The target was an acetyltransferase (GNAT) domain-containing protein from Arcanobacterium phocae, possibly a single domain of it, and the binder was a nanobody.

Target sequence: MEQKQAIFSDSDTFSGDEIQQLYDSVGWSSYTQQLEVLLAGLRQSTRVVTARQNGKLIGLCRLMSDGATIVYIQDILVSPEFQRTSVGSRLLMLALEPYSGVRQKVLLTDNEEQQRAFYMKHGFTEIQDYSSSELRAFVQIHGV

Starting nanobody, numbered sequentially along the chain: EVQLVESGGGLVQAGGSLRLSCVASGITIEDEAMAWYRQPPGNERDWVATILGDFISYADSVKGRFTVSRDNAKNTLYLQMNSLEPEDTATYYCWDGDEMIWGQGTLVTVSS

Predicted complex (target, then binder):
């Protein structure tokens, strides 16, 4: 039997093997080299939304939030076969739905034009365009 | 080839209403996340709203005054603008997320 639409869920359970396959499929193998750390992070995330096609995990979005003042979007990833479809947008919109009233929504992403356009389509502004004279962003990233 | 053609702009008094249309070809808007943007004179483009299926999100500045809808048979996206204010003056664009594909837009001028 072949499903025509992806199924989205905010209450899914998933195996380590499924997570490893999905993250590896988008080239994020540094995450899967420490799979237990990734799985712990997923379990501690405030909200995780999945997309499945015919039972196969094809996409995921996870975020952290206090439910009131800030949302941090940690991961959005979609299996290559389903990129350039609406799966990524559905994941993001479903993930953010309970947080429409939260004033500060923040993320980091790779320096790729496709990712920039994707977030802009959903109302995000790159920080240097937003108010580079009024805001600064600081990061500390280890393990490079 | 994807084309997006906006129309329905014009001059309107504050408090008035307009409905904008965006006719799409080369894509099926039912299957896409589609956005409305606007560019006030001399400023950058600002996000207005995004629609995908049953999900719709609006910028705070337009919530309760603007409504997005679509007619899938005509492959057309709509923006119903009510209670217009002078700060709504802008060129309005629909967009599918491809930075290489912007229409010419439709100008809305709201006079006080």

The site centred on two helical stretches of the target, S86 to L94 and E113 to H122. Binder L52 and F55 in CDR2 covered the first, while W95 and E99 in CDR3 met the second. Target K121 formed hydrogen bonds with binder A33, T50 and D96. All structures and binding effects here were computed, not measured, and may be mistaken.

Each step modified the reference, the best design up to that point, which was initially the starting nanobody.

## Step 1: A33S

A33S in CDR1 lowered predicted affinity. Alanine had rested against target K121 and bonded to it through the backbone. Serine kept both contacts and added hydrogen bonds to target S89 and K121, so the contacts did not explain the fall.

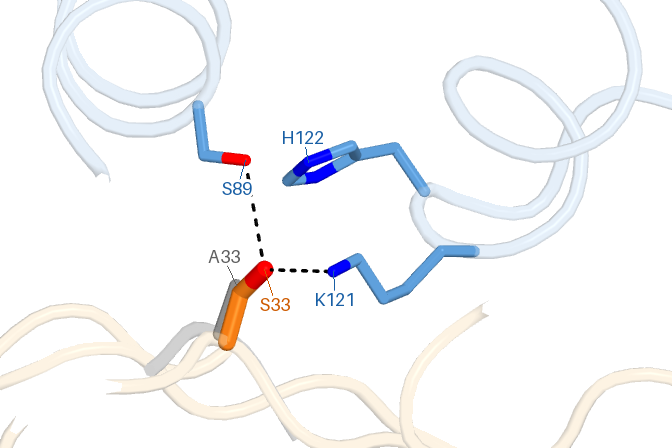
A33S beside target S89, K121 and H122, with the old side chain gray, the new one orange and target residues blue. Dashes in these pictures mark polar contacts in a single prediction; only those that persist from model to model count as bonds in the text.

## Step 2: G53N and S57T

With G53N and S57T in CDR2, predicted affinity held about level, and the reference stayed. Before and after, position 53 only grazed target R90 and position 57 only grazed target M93. Neither neutral side chain gained a real interaction.

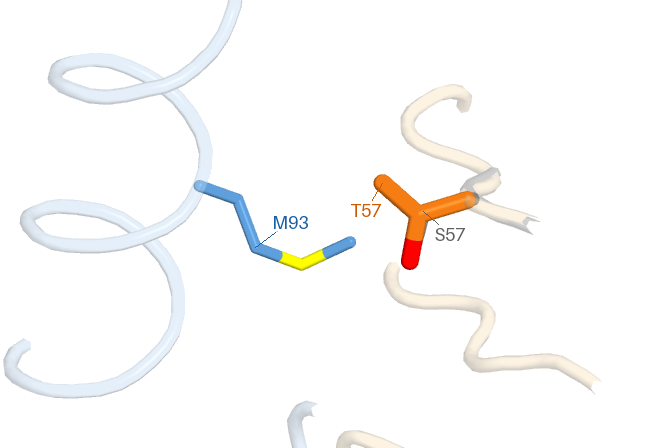
S57T near target M93.

## Step 3: G53N and G97T

Pairing G53N with G97T in CDR3 made predicted affinity fall sharply. The glycines had lightly touched the target, G53 at R90 and G97 at A117 and K121, but the variant could not be placed reliably. Since G53N had been tolerated in step 2, threonine was the likelier cause, perhaps through crowding.

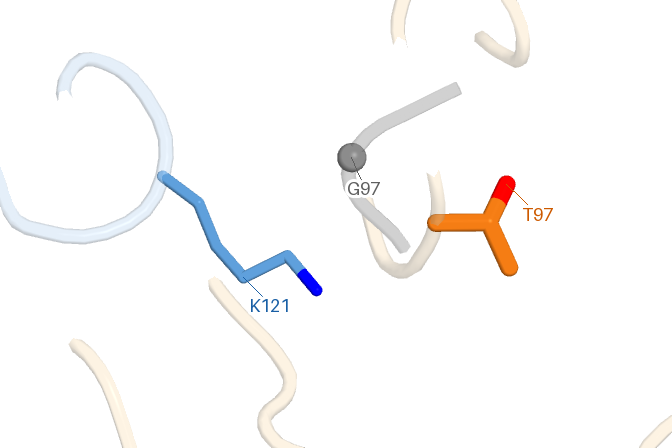
G97T near target K121.

## Step 4: G97A and D98E

Predicted affinity fell steeply with G97A and D98E in CDR3, and no dependable complex emerged. Binder D98 had lacked a steady target contact. Both variants that replaced G97 had now fared badly, suggesting a need for glycine's small size or flexibility, though neither isolated it.

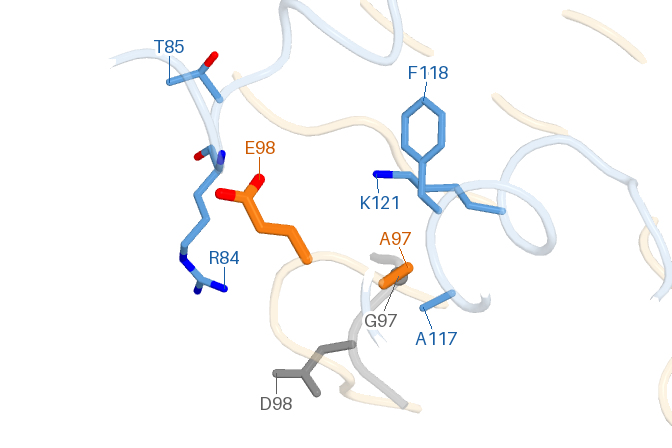
G97A and D98E with target R84, T85, A117, F118 and K121.

## Step 5: L52R and F55I

L52R and F55I in CDR2 brought a large fall in predicted affinity. Leucine had nestled among target S86, S89, R90 and M93, and phenylalanine against M93 and L94. The variant's placement was uncertain. Arginine may have been repelled by target R90, or isoleucine may have fitted poorly.

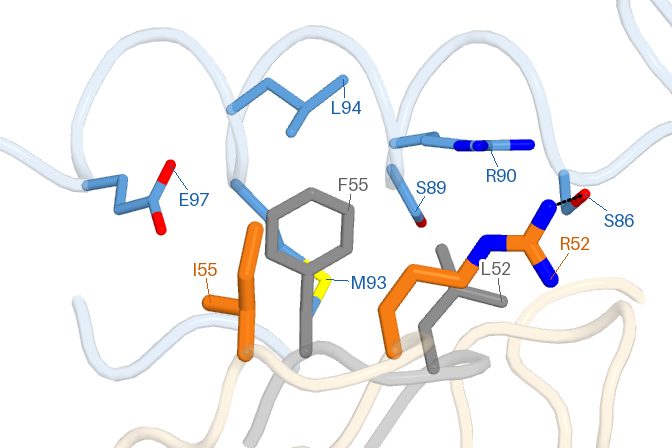
L52R and F55I with target S86, S89, R90, M93, L94 and E97.

## Step 6: L52M

Predicted affinity fell with L52M alone. Methionine still reached target S86, R90 and M93 but lost leucine's contact with S89. Both side chains are hydrophobic, so leucine's branched shape probably mattered.

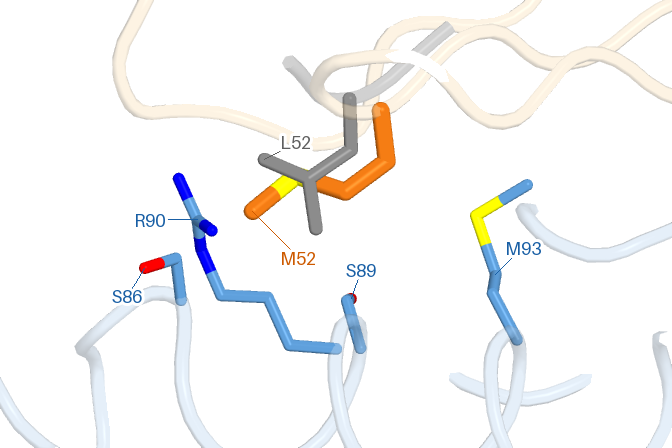
L52M among target S86, S89, R90 and M93.

## Step 7: A33S, G53D and F55L

Together, A33S, G53D and F55L raised predicted affinity, and the variant became the reference. Where glycine had skimmed target R90, aspartate lay against it and formed a salt bridge. L55 retained target M93 and L94 and added R90, while binder T50 gained contact with M93.

Binder S33 again hydrogen-bonded to target S89 and K121, but no longer pressed against the lysine. Because A33S alone had been unfavorable, the gain plausibly came from CDR2 or from the combination.

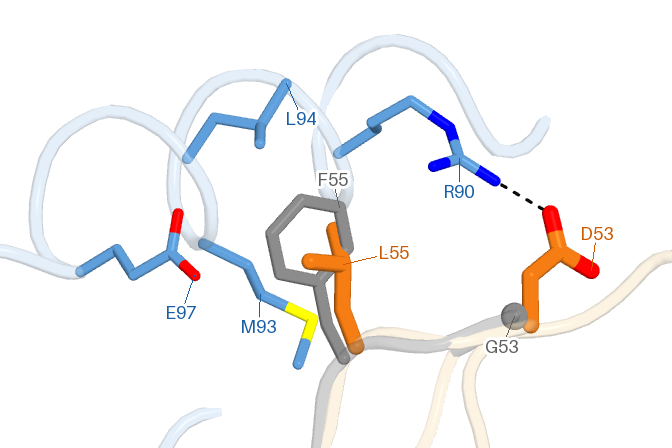
F55L and G53D with target R90, M93, L94 and E97.

## Step 8: D54E and I56T

Predicted affinity rose with D54E and I56T in CDR2, and both were carried forward. Glutamate preserved aspartate's salt bridge to target R90, and threonine, like isoleucine, only brushed target M93. The unchanged contacts left the gain unexplained.

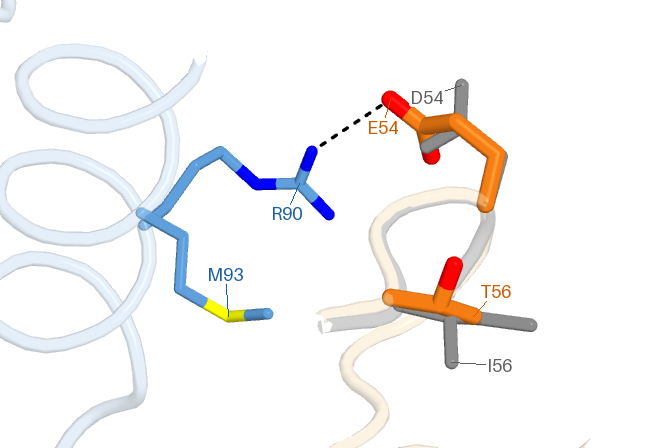
D54E and I56T near target R90 and M93.

## Step 9: A35L and W95Y

A35L in CDR1 and W95Y in CDR3 sent predicted affinity far down. Leucine leaned on target K121, which alanine had hardly reached, but tyrosine lost tryptophan's hold on target A117, M120 and K121. Binder S33 also lost its hydrogen bonds to S89 and K121.

New contacts from binder D98 to target K121 and binder K63 to target S100 did not compensate. Either the smaller ring or crowding by leucine could have disturbed the fit.

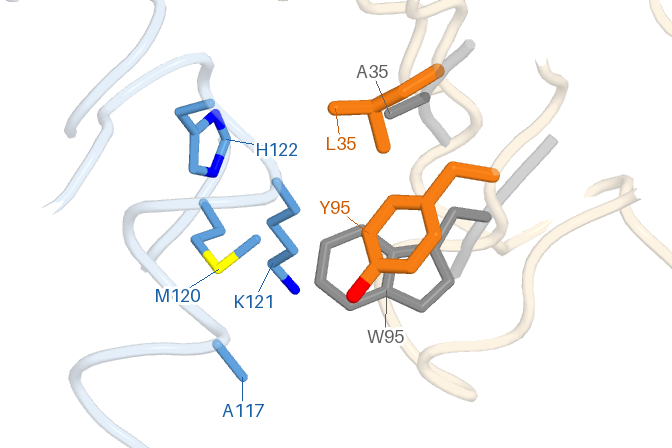
W95Y and A35L with target A117, M120, K121 and H122.

## Step 10: E32D

E32D in CDR1 raised predicted affinity and gave a new reference. Glutamate had made only glancing contact with target K121. Aspartate formed a salt bridge with it, hydrogen-bonded to target S89 and rested on S86, while binder S33 gained a hydrogen bond to target H122. The shorter side chain apparently positioned the same charge better.

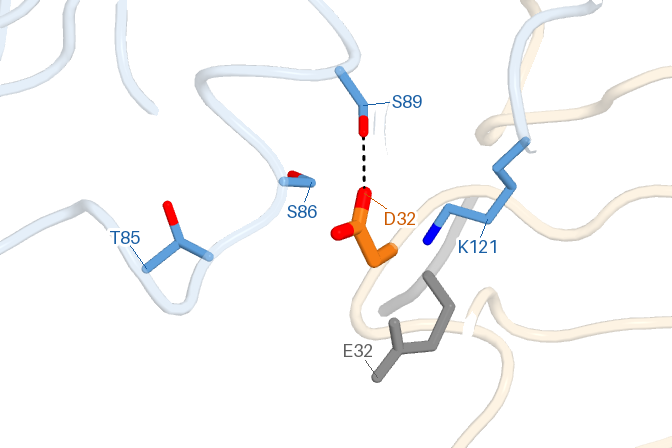
E32D with target T85, S86, S89 and K121.

## Step 11: T50A, D53T and L55I

Predicted affinity dropped heavily after T50A, D53T and L55I in CDR2, with no trustworthy binding geometry. The substitutions removed the hydroxyl of T50, which had bonded to the target K121 backbone, and the charge paired with target R90. They also reshaped the side chain covering target M93 and L94. Any of these could have contributed.

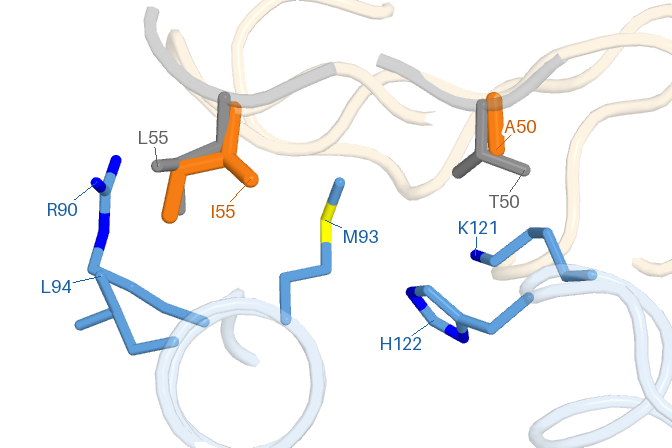
L55I and T50A, overlaid on the reference pose, with target R90, M93, L94, K121 and H122.

## Step 12: D32H and T56L

D32H in CDR1 and T56L in CDR2 lowered predicted affinity greatly and left the pose unresolved. Histidine lacked the negative charge that had paired with target K121, and was bulkier beside S86 and S89. It seemed the likelier cause, since position 56 had been marginal, near target M93, and had earlier accommodated isoleucine.

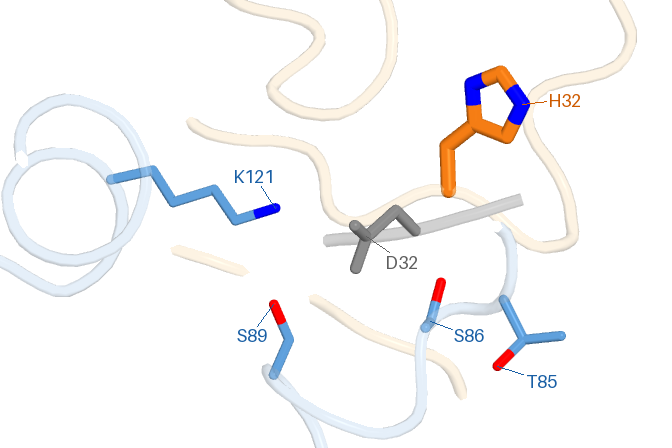
D32H with target T85, S86, S89 and K121.

## Step 13: S57T and D96Y

A large fall in predicted affinity followed S57T in CDR2 and D96Y in CDR3. Position 57 still just grazed target M93, but Y96 lost the backbone hydrogen bond to target K121. Binder D32 let go of target S86 and S89, and binder S33 lost its backbone bond to K121, although it and binder W47 made new contacts there. Given step 2, the bulky tyrosine was probably responsible.

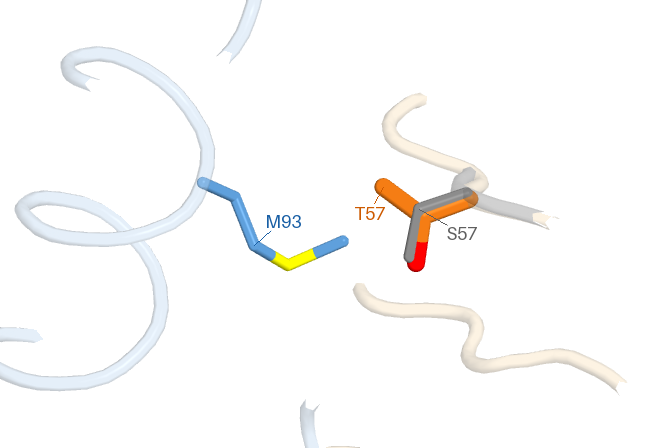
S57T beside target M93.

## Step 14: S33T

S33T in CDR1 cut predicted affinity severely. Threonine kept the hydrogen bond to target S89 and pressed against K121, but lost the bonds to K121 and H122. Neighboring binder D32 lost its contacts with S86, S89 and K121.

Binder D98 picked up a salt bridge to target K121 and binder M100 reached target A117, without making up the loss. The added methyl group seemed too much for this polar cluster.

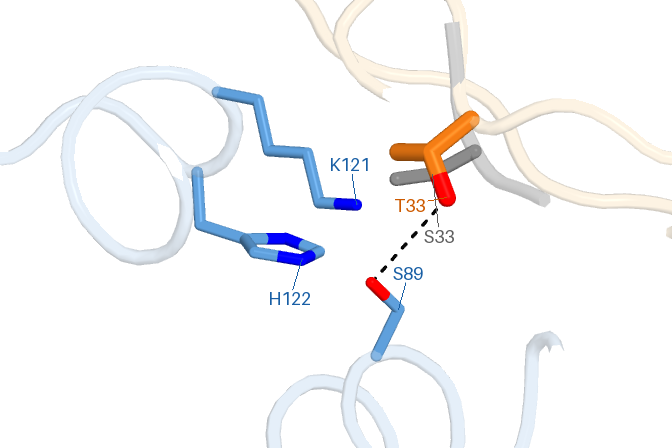
S33T with target S89, K121 and H122.

## Step 15: L52D

With L52D, predicted affinity fell a long way, and the binder could not be positioned with confidence. Leucine had filled the space among target S86, S89, R90 and M93. Although acids nearby paired with R90, a charge here probably sacrificed hydrophobic contact and was costly to bury.

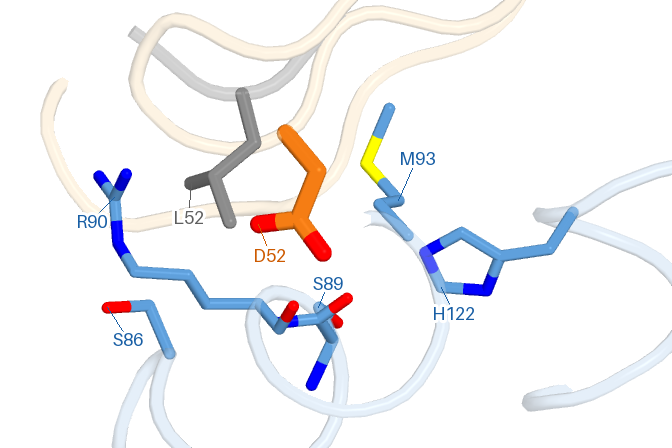
L52D, overlaid on the reference pose, with target S86, S89, R90, M93 and H122.

## Step 16: L52Y

Predicted affinity also plunged with L52Y, which gave no reliable complex. The aromatic ring may have been too large for the space leucine occupied between target S86 and M93. With methionine, aspartate and arginine also falling short, the last in a pair, this position appeared selective for both shape and hydrophobicity.

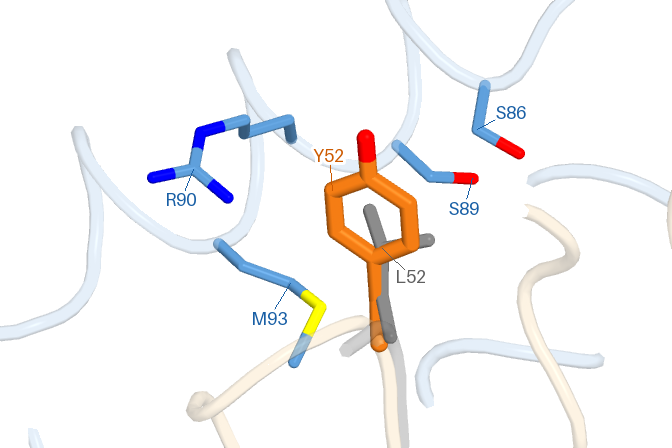
L52Y among target S86, S89, R90 and M93.

## What the predictions favored

The best design was the reference from step 10, carrying E32D, A33S, G53D, D54E, F55L and I56T. Its interface was modelled with confidence, and its predicted affinity was far above that of the start.

Final nanobody: EVQLVESGGGLVQAGGSLRLSCVASGITIEDDSMAWYRQPPGNERDWVATILDELTSYADSVKGRFTVSRDNAKNTLYLQMNSLEPEDTATYYCWDGDEMIWGQGTLVTVSS

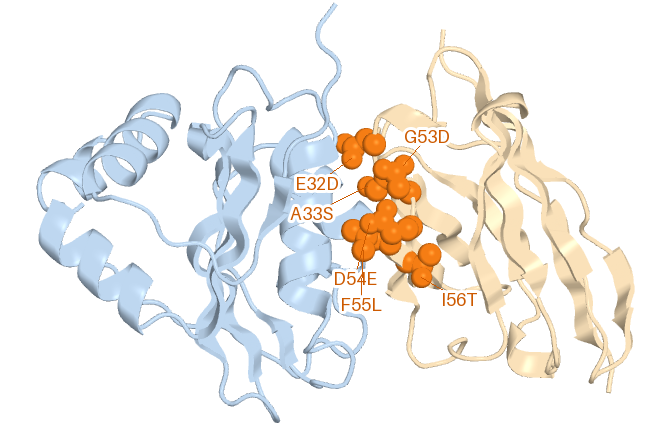
The final complex, with the target pale blue, the binder pale orange and side chains that differ from the start as orange spheres.

The predictions favored compact polar residues around target K121 and S89: a short acid at binder position 32 and, in that setting, serine at 33. Binder T50 and D96 also hydrogen-bonded to K121, while W95 covered target A117, M120 and K121. Framework Y37 and W47 met target M120, H122 and G123, and binder E99 paired with target R116, though none of these three was varied.

On the other helix, the favored arrangement was leucine at binder positions 52 and 55 over target R90 and M93, with acids at 53 and 54 pairing with R90. Only L52 was tested alone. Positions 56 and 57 made little contact and appeared more permissive.

The predictions argued against replacing binder L52 or enlarging S33. Less certainly, because these came in combinations, they disfavored histidine at 32, isoleucine at 55, tyrosine at 95 or 96, and the loss of G97.